Changing a nanobody against YciH, side chain by side chain

The target was the stress response translation initiation inhibitor YciH: MNHRLVYSTDHGDERRREGASAALETEARPSPDGIVRVSREKTGRRGKTVTVVRGLGGNLASIAADLRKRCGTGGTAKDGVIEIQGDHADRVVARLQEQGHQVKRSGG

The starting nanobody, numbered sequentially rather than by an antibody scheme, was: QVQLVESGGRLVQTGGSLRLSCAASGDTSSIGRFGWFRQAPGKEREFVAAIPRKLDIRYYADSVAGRFTISRDNAKNTVALQMNSLKPEDTAIYYCAAWPAGASDDEDGYWGQGTQVTVSS

This is the structural model for those sequences.
């Protein structure tokens, strides 16, 4: 009888890094179609706008630093996602495209 | 105007390895990203891997992650796909593609003619 190592923890929750599959992707979770997605989102009760980047591969901290500098604002790279304070989706899309990423706007 | 020529496709056994190469010529200074796509008989062309020309970032389809490695040589304007642990479901025509830097999502890229990879049981 063969026994699977990550028997019960995979496939259920993309927010958590569980099992061997999740461990193999501890860095940013690059999109499996190669498309980086940028959206505007509202945060909290105050409705502050943030620009969110999903699907990047590579060193998210380095990419976030570049985007913060280009947008003149704060931001974070956490859990495979970059958040840039403010409404900077067009600028972020253009910058990522200049760097050679395939980028799509999502959510407006 | 960019021309892409793939090479290296052949018949291999399940579990084998194969390296594909793609050479770009023409206005290659405009290229910002390379990609590999594949199309099996009766299926839509699907994404395999991509690499920006100036960043050390690589994208892979889930079906090939951990088995395939994309790499590039900017001086020679070549991109390669190292394919390990090949499976019969990897059988397809493999296409090299390239896009100009700054290309939007809906811009057409340049495409090669394809190279056939066949993985036997």
């Amino acid at each position: 009888m063969n026994h699977r190592l990550v028997y019960s923890t995979d496939h259920g929750d993309e927010r958590r890094r569980e099992g061997a599959s999740a461990a193999l992707e501890t860095e940013a979770r690059p999109s499996p179609d190669g498309i980086v997605r940028v959206s505007r989102e509202k945060t909290g009760r105050r409705g502050k706008t943030v620009t969110v980047v999903r699907g990047l591969g590579g060193n998210l901290a380095s990419i976030a630093a570049d985007l913060r500098k280009r947008c003149g604002t704060g931001g974070t790279a956490k859990d495979g996602v970059i958040e840039i304070q403010g409404d900077h989706a067009d600028r972020v899309v253009a910058r990522l495209q200049e760097q050679g990423h395939q980028v799509k706007r999502s959510g407006g | 105007q960019v021309q892409l020529v793939e090479s290296g496709g052949r018949l291999v056994q399940t579990g084998g390895s194969l390296r594909l190469s793609c050479a770009a010529s023409g206005d290659t200074s405009s290229i910002g990203r390379f990609g590999w796509f594949r199309q099996a008989p009766g299926k839509e062309r699907e994404f395999v891997a991509a690499i920006p020309r100036k960043l050390d970032i690589r994208y892979y389809a889930d079906s090939v992650a951990g088995r395939f490695t994309i790499s590039r040589d900017n001086a020679k304007n070549t991109v390669a796909l190292q394919m390990n642990s090949l499976k019969p479901e990897d059988t397809a025509i493999y296409y090299c593609a390239a896009w100009p830097a700054g290309a939007s999502d809906d811009e057409d890229g340049y495409w090669g003619q394809g190279t056939q990879v066949t993985v036997s049981s």

The site lay mostly on target loops P30–G34, G55–G58 and G100–Q102, bordered by helix residues I63, Q97 and Q99 and strand residues V36, V103 and K104. The nanobody met it with all three CDR loops and with framework residues F47 and D62. Every structure and binding outcome here was computed, and none was checked by experiment.

The first design combined L55Y in CDR2 with S104Y in CDR3, and it ranked lower than the start, which remained the current lead. L55 had rested against target Q99 and H101, while S104 only grazed target Q97. With both tyrosines, the binder could not be placed reliably. Either ring may have been too bulky.

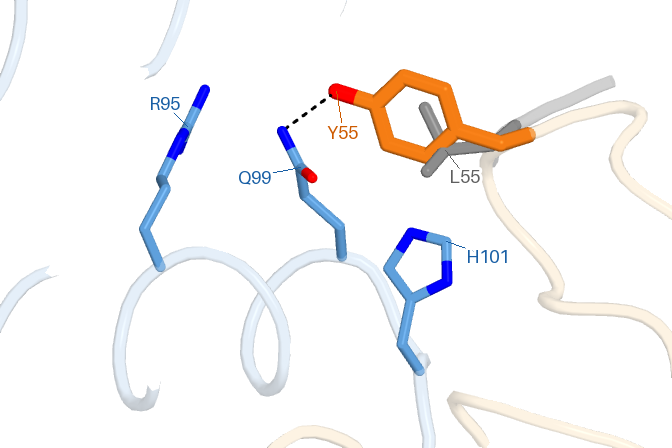
L55Y near target R95, Q99 and H101, with the old side chain gray, the new one orange and target residues blue. The close-ups each come from a single predicted structure, whose polar contacts are dashed; some don't hold up in repeat predictions, and the text doesn't count them.

Pairing R58K in CDR2 with A103G in CDR3 sent computed binding sharply down. R58 had merely brushed target P30, and A103 target Q97, yet the binding mode became uncertain. Such light contacts did not explain the loss.

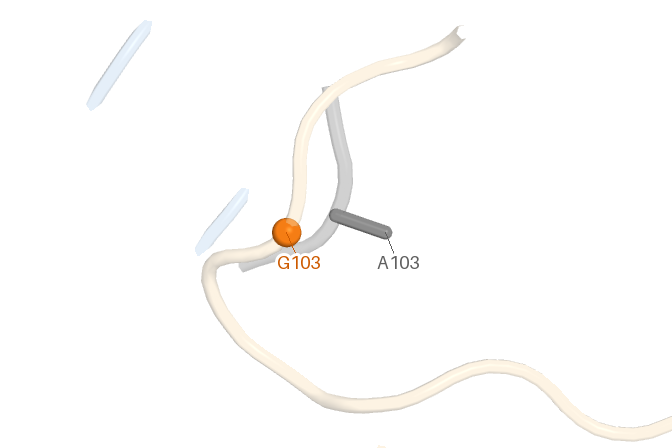
A103G, with no target residue close enough to draw.

I57Q, in CDR2, was predicted to be very harmful. The isoleucine had lain against target G57, G58 and I63, and no clear complex emerged with glutamine. Glycines leave flat backbone exposed, and beside an isoleucine that surface probably suited a hydrocarbon better than an amide.

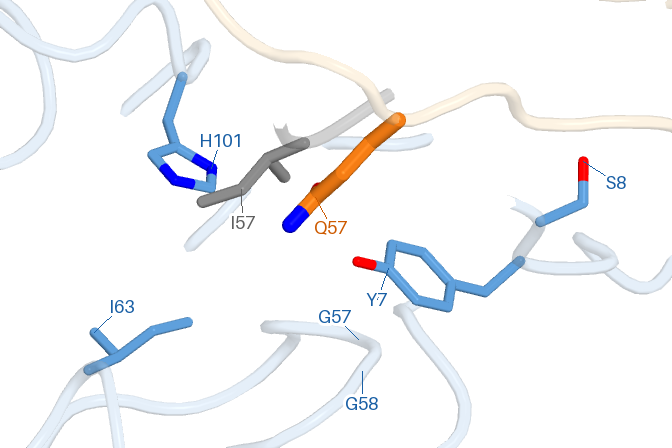
I57Q near target G57, G58, I63 and H101.

R33S in CDR1, together with L55S, ranked far lower. R33 had hydrogen-bonded to the backbone of target G100 and leaned on G100 and Q102, next to the patch L55 covered. Serine was probably too short for either job, and the binder had no dependable placement.

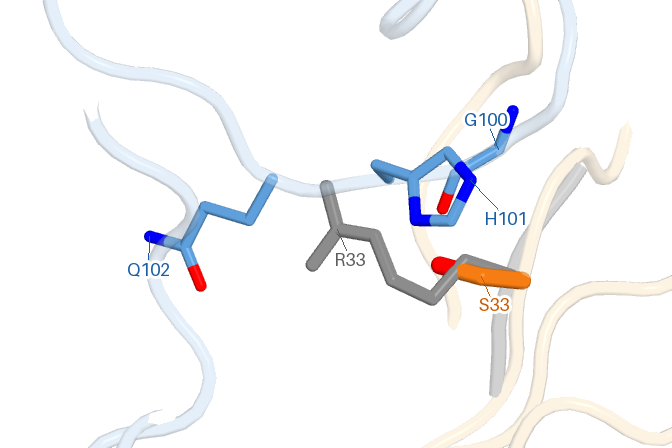
R33S on the earlier pose, with target G100, H101 and Q102.

G102L, in CDR3, was expected to reduce affinity greatly. The glycine had made a backbone-to-backbone hydrogen bond with target Q97, and the leucine version found no settled pose. So close an approach may have left little room for a large side chain.

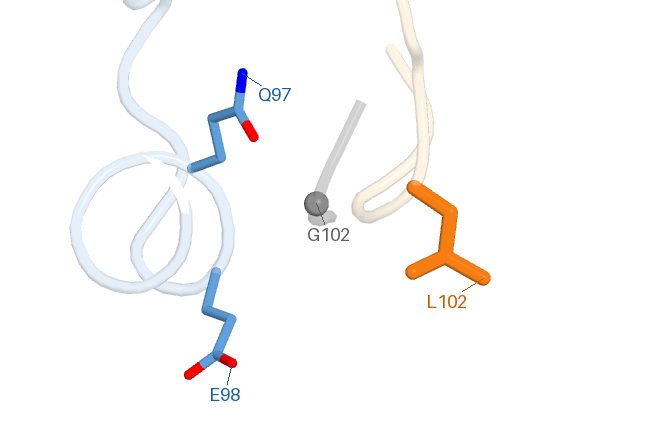
G102L on the earlier pose, beside target Q97 and E98.

With G32A in CDR1 and Y59D in CDR2, computed binding fell steeply. G32 had only skimmed target Q99 and G100, but Y59 had spread across target P30, G34, V36 and H101 and hydrogen-bonded to that histidine. The new complex was uncertain. Trading a broad ring for a short, charged group was the likelier cause, though it was not tested alone.

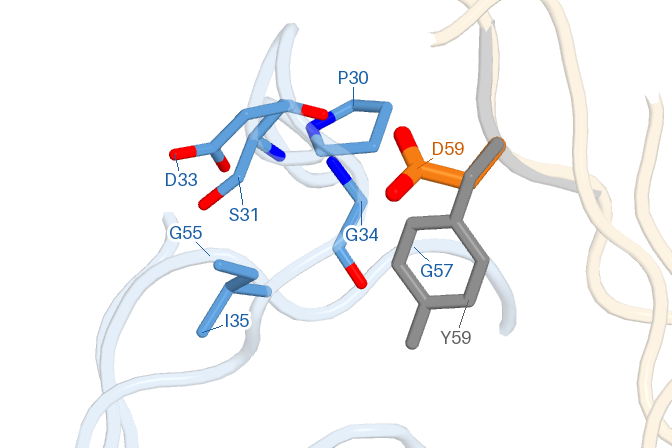
Y59D on the earlier pose, near target P30, D33, G34 and G57.

D105P, in CDR3, was predicted to diminish binding. The aspartate had sat against target K104, whereas proline met target I35, Q102 and V103 in a shifted pose. Binder R33 left target G100 and bonded to the backbone of target G34 instead. The new contacts apparently did not repay losing that grip and the acid beside the lysine.

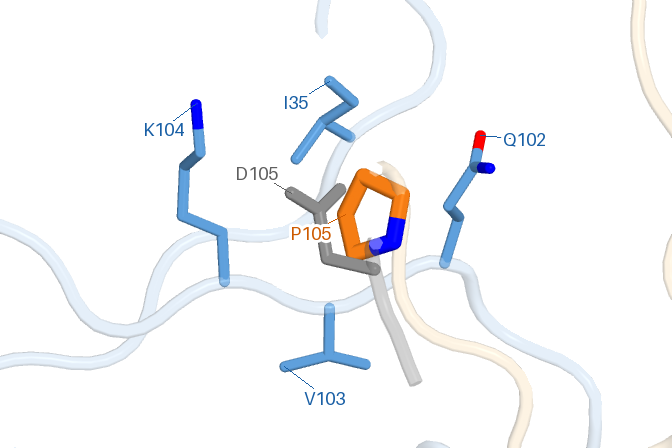
D105P with target I35, Q102, V103 and K104.

L55K ranked far lower. Leucine's contact with target Q99 and H101 gave way to an unresolved binding mode, perhaps because a positive charge was poorly accommodated there.

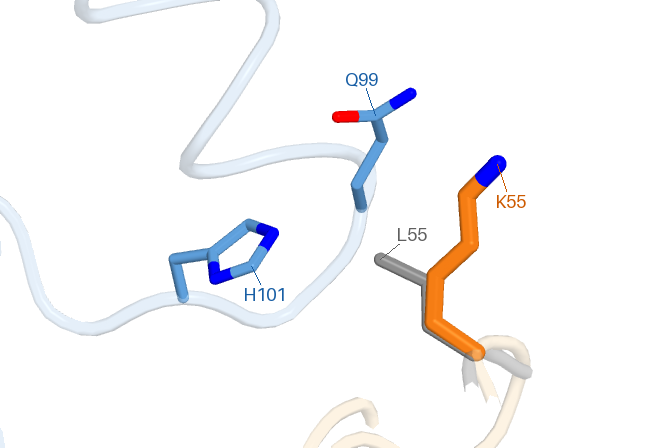
L55K on the earlier pose, beside target Q99 and H101.

S30G in CDR1 plus L55Q was expected to enhance affinity, and this design became the current lead. Position 30 had no lasting target contact before or after. Q55 kept leucine's contacts with target Q99 and H101, while the pose shifted. A neutral, mid-sized amide plausibly suited those polar neighbors, but neither change could be credited separately.

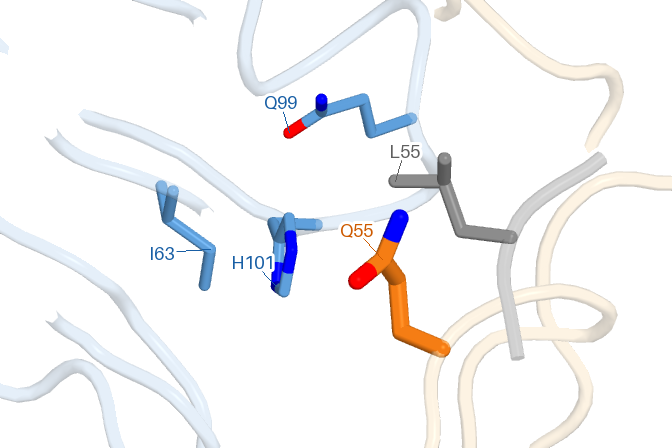
L55Q with target I63, Q99 and H101.

Adding G32A and G102V to that lead was predicted to be harmful. A32 lightly touched target Q97 as well as G100, while V102 lost glycine's backbone bond and only grazed Q97. Binder R33 gained contact with target H101 and binder D106 bonded to target Q102, but binder Q55 slipped off H101. As with leucine, bulk at 102 was a plausible problem.

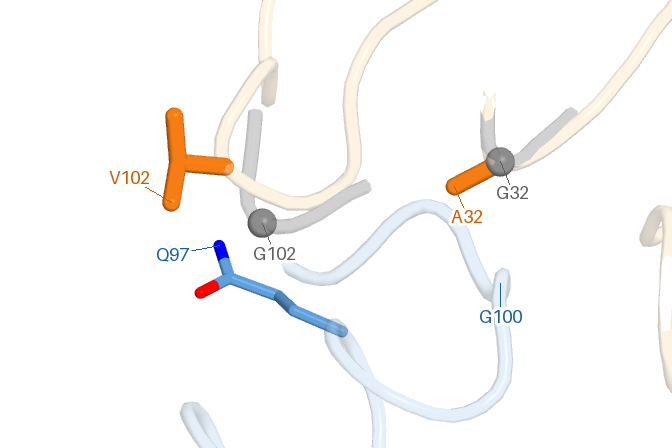
G102V and G32A near target Q97 and G100, with the old binder laid onto the new pose.

P52A, in CDR2, took computed binding far down. Proline had pressed against target G100, and with alanine no trustworthy pose remained. The smaller side chain probably left that stretch of backbone uncovered.

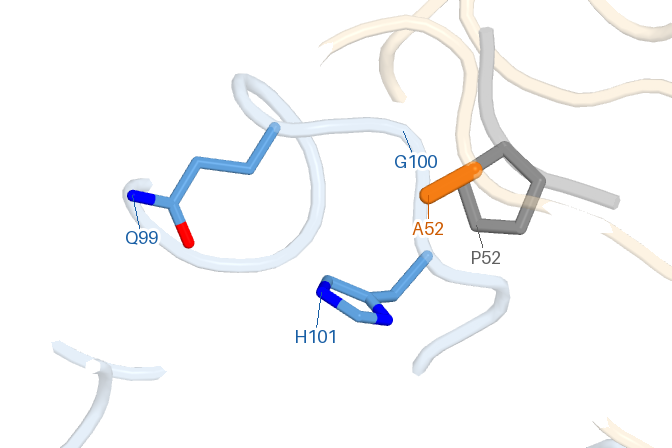
P52A beside target Q99, G100 and H101.

R33Q was predicted to diminish binding severely. In the current lead, the arginine bonded to the backbones of target G100 and H101 and lay along Q102. The glutamine version could not be positioned with confidence, suggesting that arginine's reach and multiple hydrogen-bond donors mattered.

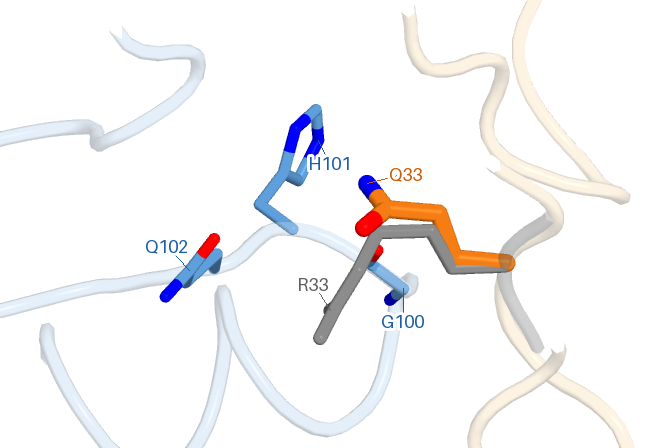
R33Q on the earlier pose, with target G100, H101 and Q102.

Combining P52A with P100G in CDR3 also ranked far lower, with no well-defined complex. P100 had made no consistent target contact. Giving up proline's cover of target G100 at position 52 had been enough for such a drop on its own, so the effect of P100G was unclear.

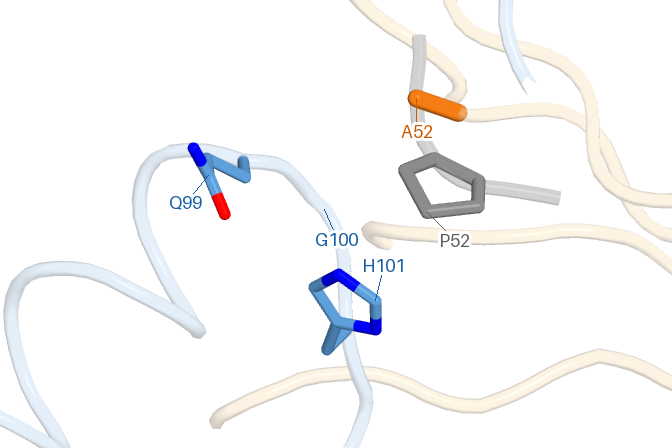
P52A near target Q99, G100 and H101.

G32A alone was predicted to boost binding and joined S30G and L55Q in the current lead. Alanine, like glycine, only brushed target G100. The differences lay in CDR3, where the S104 backbone and D106 gained hydrogen bonds to target Q102 and G102 lost its bond to target Q97. The methyl group may have steadied CDR1 and nudged its neighbor. The result also pointed to G102V as the harmful half of the earlier pair.

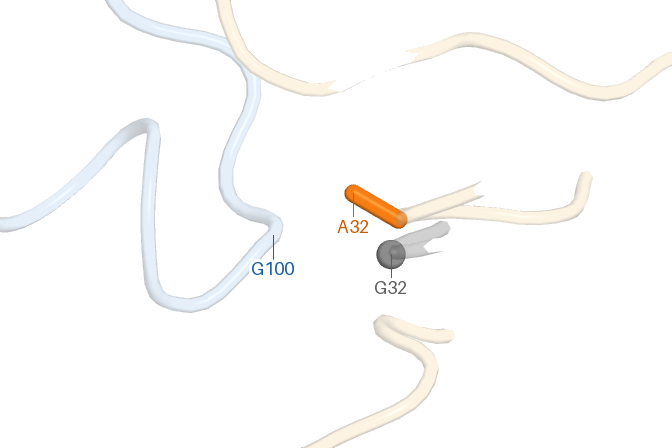
G32A beside target G100.

D56L, in CDR2, was expected to reduce affinity. Neither residue held a stable contact with the target, so the contacts offered no explanation.

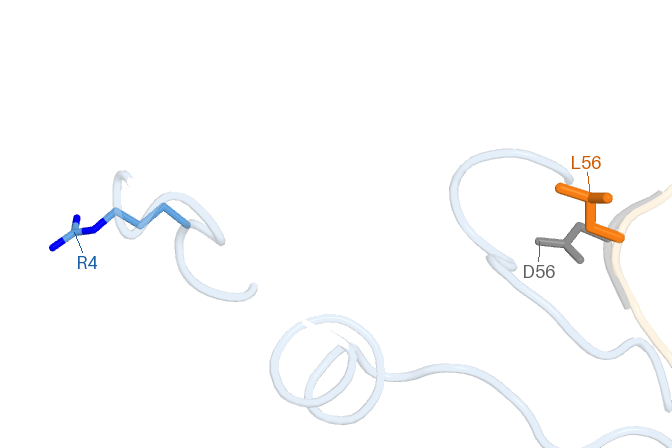
D56L with target R4.

For P52Y with Y59E, computed binding dropped a long way and the pose was indeterminate. P52 had covered target G100, while Y59 had lain over target P30, G34 and V36 and bonded to H101. An oversized ring at 52, an acid at 59, or both could have been responsible.

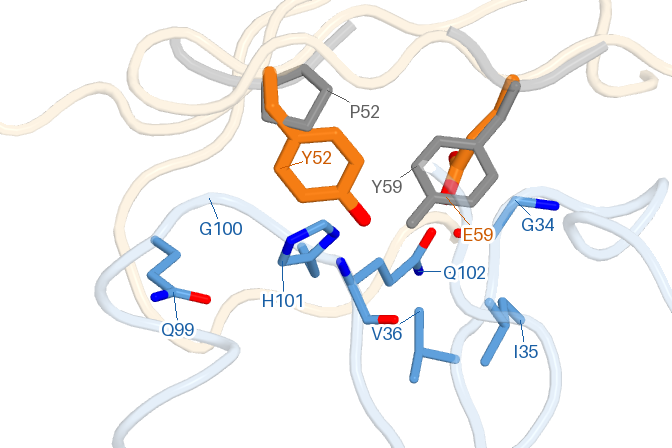
Y59E and P52Y on the earlier pose, near target G34, V36, G100 and H101.

G102S was predicted to be harmless, ranking about level with the current lead, and was not kept. Glycine by now only skimmed target Q97, and serine did the same. Small size seemed to be what counted, although leucine and valine had been tried while the backbone bond was still present.

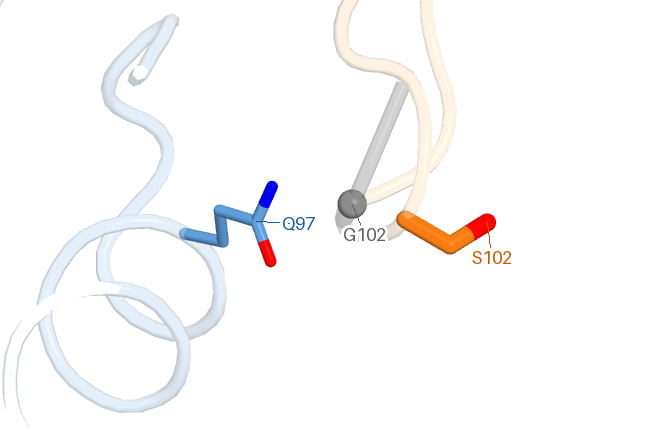
G102S beside target Q97.

P52L ranked far higher and became the current lead. Where proline had covered target G100, leucine reached H101 as well. Binder I57 also gained contact with H101 and binder Y59 with target G57, while binder Q55 let go of target Q99. A longer hydrophobic side chain appeared to fill space that proline only partly occupied and alanine would have left open.

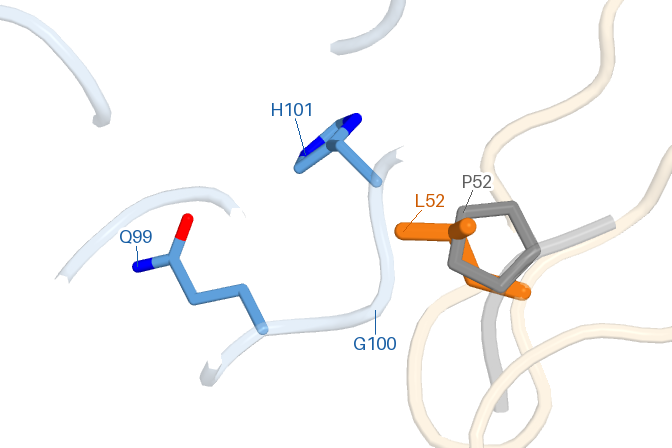
P52L with target Q99, G100 and H101.

L52N with R58L was expected to reduce affinity sharply. L52 had covered target G100 and H101, R58 had just grazed target P30, and the altered binder had no convincing placement. Asparagine is near leucine in size but polar, which may have spoiled the fit. However, both designs that replaced R58 fell far, so that change could not be cleared.

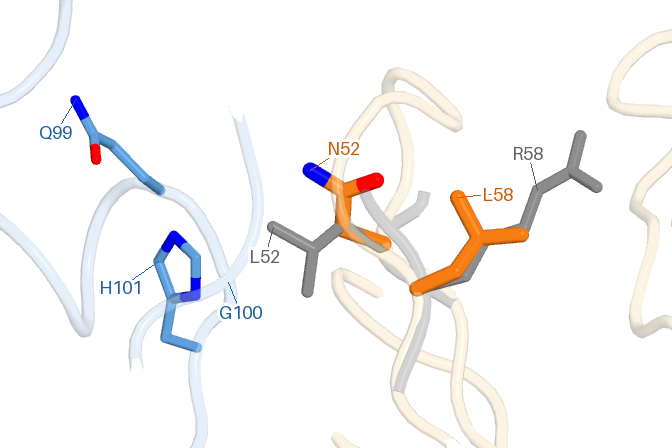
L52N and R58L on the earlier pose, near target Q99, G100 and H101.

The best design overall carried S30G, G32A, P52L and L55Q, and it ranked far above the start with a confidently predicted interface: QVQLVESGGRLVQTGGSLRLSCAASGDTSGIARFGWFRQAPGKEREFVAAILRKQDIRYYADSVAGRFTISRDNAKNTVALQMNSLKPEDTAIYYCAAWPAGASDDEDGYWGQGTQVTVSS

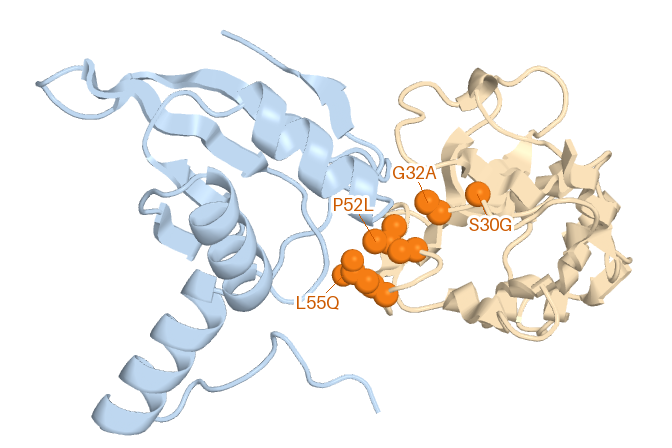
The final complex, with the target pale blue, the binder pale orange and side chains that differ from the start as orange spheres.

The predictions favored a binder that gripped the target's G100–Q102 loop with both hydrogen bonds and hydrophobic cover. That meant arginine at binder position 33 to reach the G100 and H101 backbone, leucine at 52 over the same residues, and isoleucine at 57 against target G57, G58 and H101. Tyrosine at 59 spanned target P30, G34 and V36 and bonded to H101 and the G57 backbone.

Around that core, the favored design used binder S104 and D106 to bond to target Q102, and D105 for a salt bridge with target K104. Framework F47 and D62, never varied, met the target's P32 loop. Alanine was preferred at binder position 32 and a small residue at 102, while glutamine at 55 was favored only as tested, alongside glycine at 30.

The predictions argued against shortening binder R33, shrinking position 52, or introducing glutamine at 57, lysine at 55, bulk at 102 or proline at 105. Acids at 59 and tyrosine or asparagine at 52 also looked unfavorable, though they were tried only in pairs. Binder D56 and R58 seemed worth keeping too, despite having little or no contact with the target.